# Designing a minibinder against the Sec3 N-terminal domain

The target was a protein from bony vertebrates containing the PIP2-binding N-terminal domain of exocyst component Sec3. Its binding site spanned several strands, their neighboring loops and a short helix, with a mix of basic, aromatic and aliphatic side chains.

Target sequence: MSAKSAINKAVFTPHDEKMLAAVQVKRRTKKKIPFLATGGQGDYMTFICLSVTNKKPSHVSITKVKQFPGSSSFAKRSMWTIDQLRQVNGCDPNKDCPEFDLAFDNAFDQWVAGSAGEKCTFIQILHHTCQRYSSQSKPEFVNCQSKLLGGKRHSDKTHHLSCSY

Starting binder, 78 residues: LEGMSPEEIEALAEVMARIDLRELREAYPQPEELQDLIRDYRENSRILARSGSIRARFVLRAAELMEQYFEEEERRRQ

All structures and outcomes here were predicted by computation, so experiments might show different effects. Every swap was made in the binder, and each variant was built from and compared with the best design so far.

## 1. Positions 20, 33 and 39

Swapping D to E at position 20, E to Y at position 33 and R to K at position 39 weakened predicted binding. The original residues had contacted target L36, R27 and R77, respectively. The variant could not be placed reliably. Losing the salt bridge from binder E33 to target R27 may have mattered, but no swap was isolated.

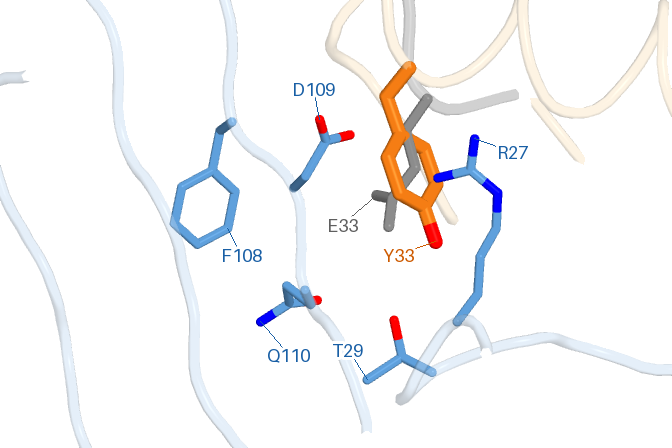
E to Y at position 33 near target R27 and D109, with the old side chain gray, the new one orange and target residues blue. In every panel, a dashed line is a polar contact in that particular model; a bond that most other predictions lack is treated as absent in the text.

## 2. Positions 33, 37 and 59

With E to R at position 33, L to V at position 37 and V to N at position 59, predicted affinity fell sharply. Binder L37 had only grazed target Y44, and binder V59 had no steady partner. Arginine might have repelled target R27, though no dependable complex emerged to confirm this.

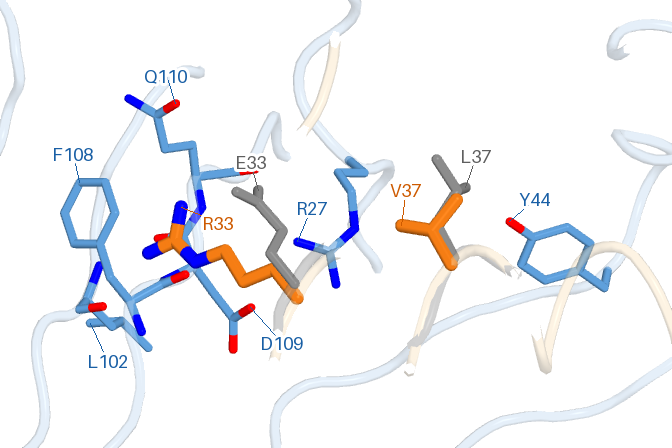
E to R at position 33 and L to V at position 37, overlaid on the earlier pose near target R27 and Y44.

## 3. Position 41

The swap of Y to W at position 41 underperformed in silico. Tyrosine had rested against target G40, whereas the variant's placement was uncertain. The larger ring may have fitted poorly so near the target backbone.

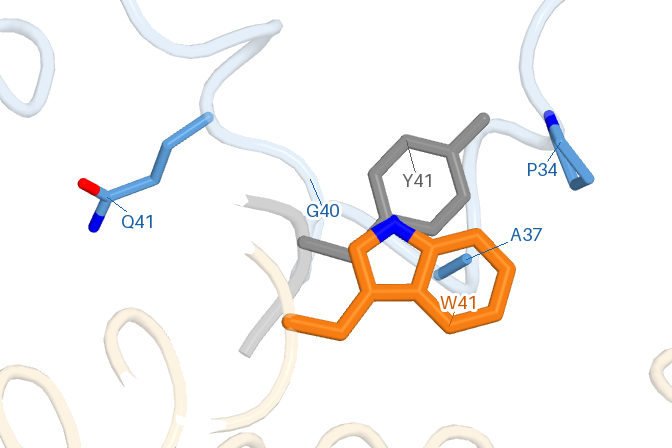
Y to W at position 41 near target P34, A37 and G40.

## 4. Position 33

Changing E to P at position 33 made predicted binding much stronger, and the swap was kept. Glutamate had formed a salt bridge with target R27 but lay near the like charge of target D109. Proline instead sat against target A107. Binder Q30 gained contacts with target N106 and A107, and binder E32 paired with target K64, while binder Y28 left target R27. Proline plausibly relieved repulsion and steadied the first turn of helix 2.

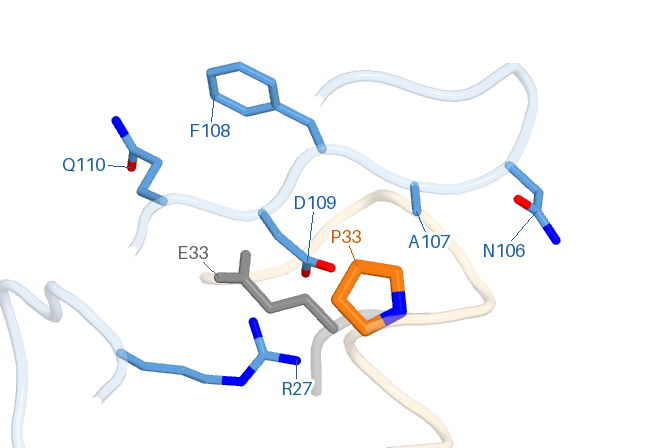
E to P at position 33 near target R27, A107 and D109.

## 5. Positions 20, 39 and 44

Together, D to I at position 20, R to L at position 39 and N to L at position 44 left predicted affinity about level and were not kept. Position 20 traded target I33 and F35 for P34, while position 39 stayed against target R77. Position 44 exchanged a hydrogen bond to the backbone of target G39 for contact with F35. Gains and losses may have canceled.

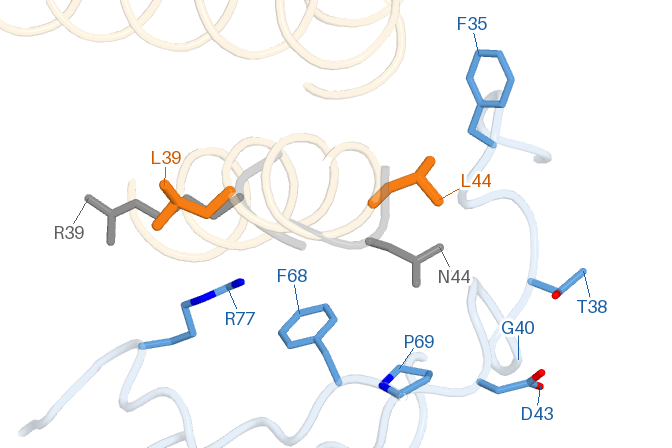
N to L at position 44 and R to L at position 39, with target F35, F68 and R77.

## 6. Positions 41, 43 and 47

The combination of Y to W at position 41, E to Y at position 43 and I to A at position 47 was computed to be highly unfavorable. Binder Y41 had met target L36, and binder E43 and I47 had leaned on target F68. No reliable arrangement was found. Tryptophan had already fared poorly alone, and alanine probably offered the F68 ring less surface.

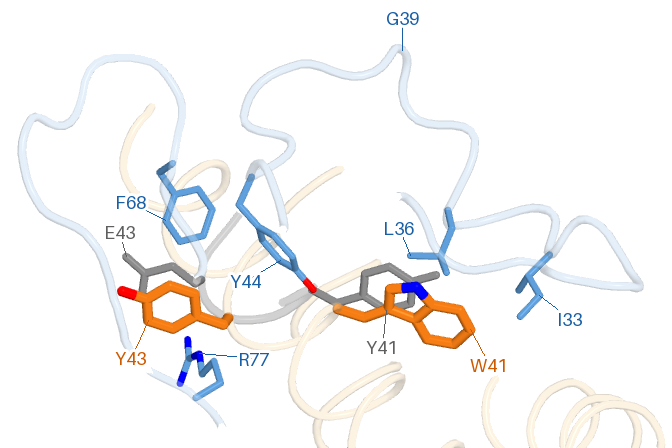
Y to W at position 41 and E to Y at position 43, with target L36 and F68.

## 7. Positions 33, 36 and 55

Swapping P to I at position 33, D to Y at position 36 and R to S at position 55 greatly weakened predicted binding. Binder P33 and R55 had touched target A107 and T38, respectively, while binder D36 had formed salt bridges with target R27, K64, K66 and R77. Removing that acid was a plausible cause, but the swaps came together and the new geometry was unresolved.

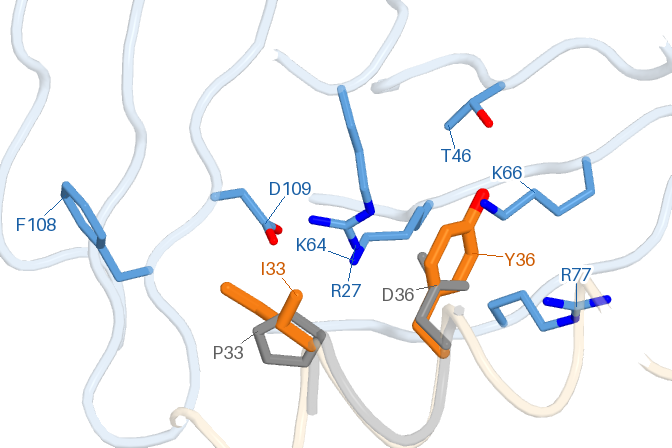
D to Y at position 36 and P to I at position 33, overlaid on the earlier pose near target R27, K64 and R77.

## 8. Position 40

With D to F at position 40, predicted affinity fell steeply. Aspartate had hydrogen-bonded to target Y44 and paired with target K66 and R77. Phenylalanine can do neither, which probably explains why the variant found no convincing fit despite the aromatic residues nearby.

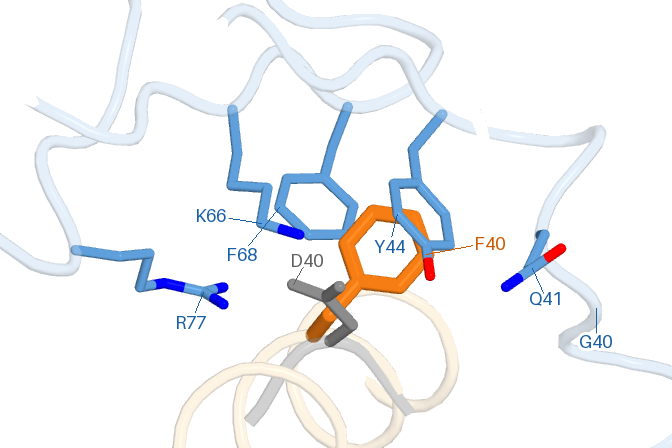
D to F at position 40, overlaid on the earlier pose near target Y44, K66 and R77.

## 9. Position 20

The swap of D to T at position 20 was computed to be roughly neutral and was not kept. Aspartate had touched target I33 and F35, whereas threonine touched F35 and L36. Binder E23 and L24 also reached target I33 and L36, respectively, but the added contacts brought no clear benefit.

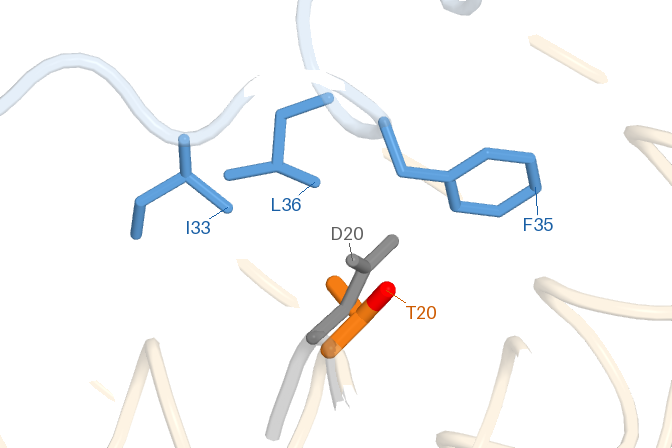
D to T at position 20 beside target I33, F35 and L36.

## 10. Position 41

A variant with Y to L at position 41 underperformed badly in silico. Tyrosine had lain against target L36, and the leucine variant could not be positioned with confidence. Alongside the tryptophan result, this suggested a need for a flat ring of moderate size.

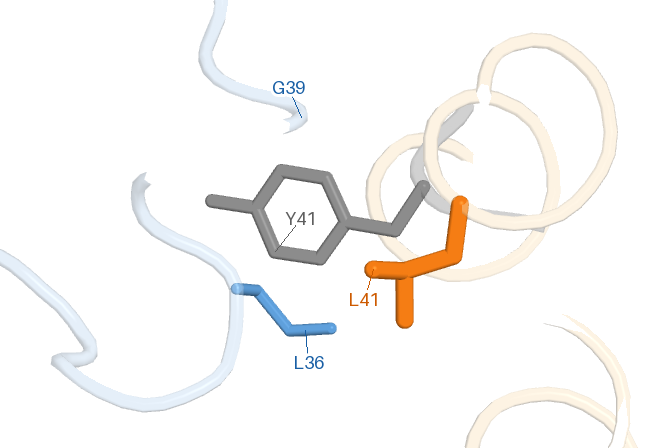
Y to L at position 41, overlaid on the earlier pose near target L36 and G39.

## 11. Position 39

On its own, R to L at position 39 raised predicted affinity and was carried forward. Both side chains lay against target R77, so leucine probably preserved the packing while removing repulsion between arginines. Binder D36 also settled against target R77, and binder N44 against target Y44. The accompanying swaps in variant 5 had apparently masked this benefit.

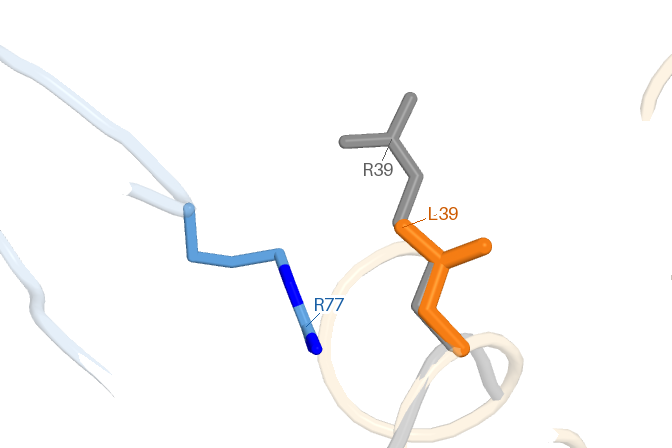
R to L at position 39 beside target R77.

## 12. Positions 20, 32 and 41

Combining D to T at position 20, E to D at position 32 and Y to F at position 41 outperformed the best design so far in silico, and all three were kept. Threonine added target L36 to the existing F35 contact. The shorter acid retained the salt bridge to target K64 and the hydrogen bond to target S78.

Where tyrosine had only brushed target I33, phenylalanine nestled against target F35, L36 and G39. Losing the hydroxyl may have suited this nonpolar patch, although the gain could not be assigned to one swap.

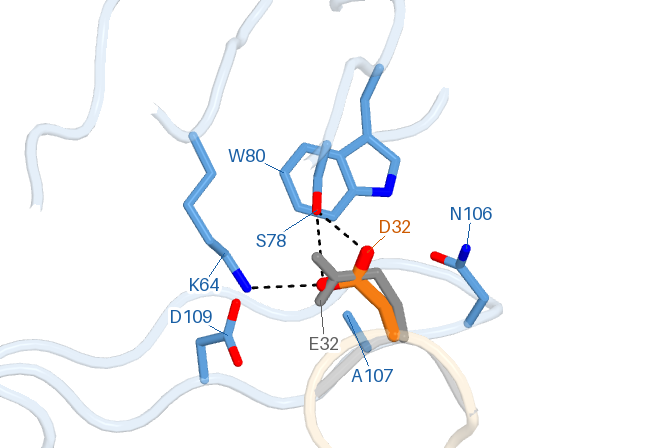
E to D at position 32 among target K64, S78, W80 and N106.

## 13. Position 33

Changing P to Q at position 33 was computed to be unfavorable. Glutamine traded target A107 for R27 and F108, hydrogen-bonding to the latter's backbone. However, binder Q30 lost its contacts with target D105 and N106, and binder T20 lost target L36. Proline's value may therefore have lain in positioning its neighbors.

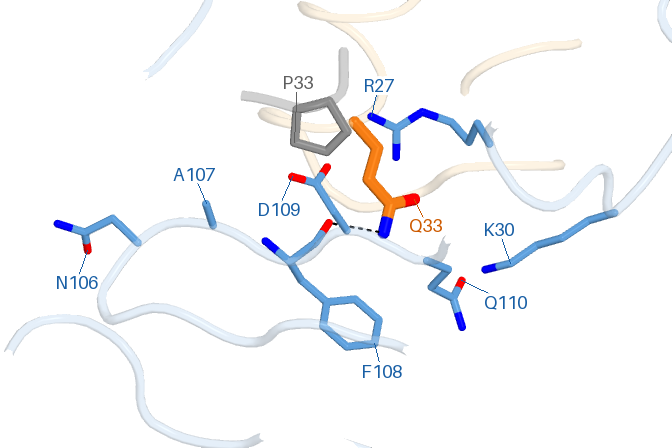
P to Q at position 33 near target R27, A107 and F108.

## 14. Positions 16, 31 and 44

After swaps of M to L at position 16, P to A at position 31 and N to L at position 44, predicted binding was essentially unchanged, and none was retained. Position 16 still met target F35, while alanine scarcely reached proline's partner, target N106. Binder L44 touched target F68 as well as Y44, but binder I47 lost F68, suggesting that packing was merely redistributed.

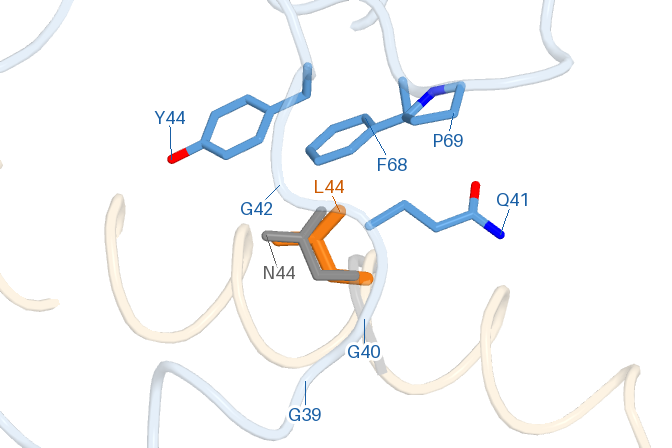
N to L at position 44 near target Y44 and F68.

## 15. Positions 36, 44 and 47

With D to P at position 36, N to Y at position 44 and I to W at position 47, predicted binding was far weaker. The aromatic replacements kept contact with target Y44, F68 and P69, and the new tyrosine hydrogen-bonded to the backbone of target G42. However, position 36 lost its salt bridges, and the binder shifted, with its T20 and L24 leaving target L36. Besides removing a charge, proline this far into helix 2 may have distorted it.

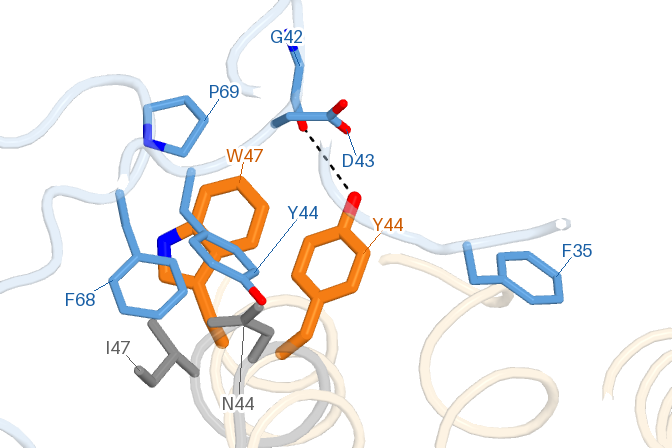
N to Y at position 44 and I to W at position 47 near target Y44 and F68, with the old binder overlaid on the new pose.

## 16. Position 43

Swapping E to D at position 43 lowered predicted affinity. Glutamate had rested against target F68. Aspartate instead formed a salt bridge with target R77, and binder I47 also lost F68. Covering that ring seemed to matter more than adding a charge pair.

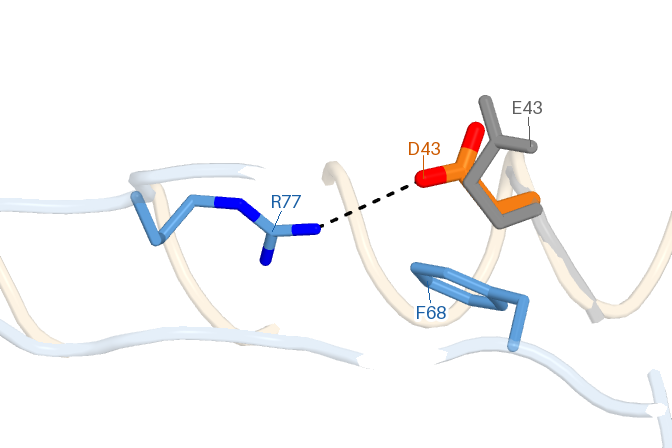
E to D at position 43 with target F68 and R77.

## What the target wants from a binder

Variant 12 was the best overall, with much stronger predicted binding than the start. It carried T20, D32, P33, L39 and F41.

Final sequence: LEGMSPEEIEALAEVMARITLRELREAYPQPDPLQDLILDFRENSRILARSGSIRARFVLRAAELMEQYFEEEERRRQ

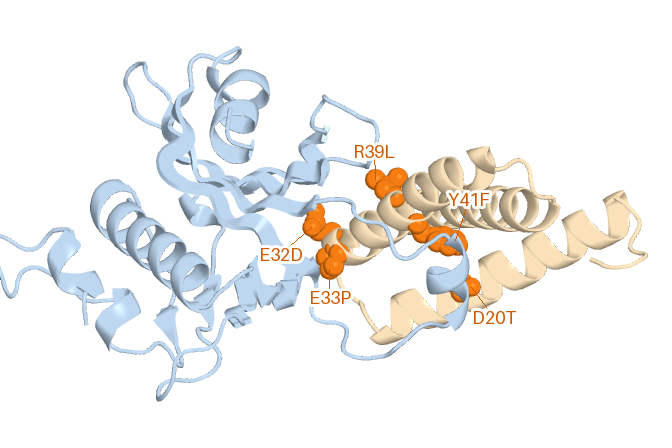
The final complex, with the target pale blue, the binder pale orange and side chains that differ from the start as orange spheres.

The predictions favored an interface carried by binder helix 2, with acids at positions 32, 36 and 40 facing the target's basic cluster of R27, K64, K66 and R77. They preferred proline at position 33, beside target A107, and leucine over arginine at position 39. Position 41 suited a single aromatic ring, which joined helices 1 and 3 around the target's F35 and L36 patch. Positions 43 and 47 appeared to need enough reach to cover target F68, while positions 16, 20, 31 and 44 tolerated some change.

The predictions argued against replacing the aspartate at position 40 or the proline at 33, shortening the acid at 43, or placing leucine or tryptophan at 41. Removing the aspartate at position 36 also looked costly, although it was tested only alongside other swaps.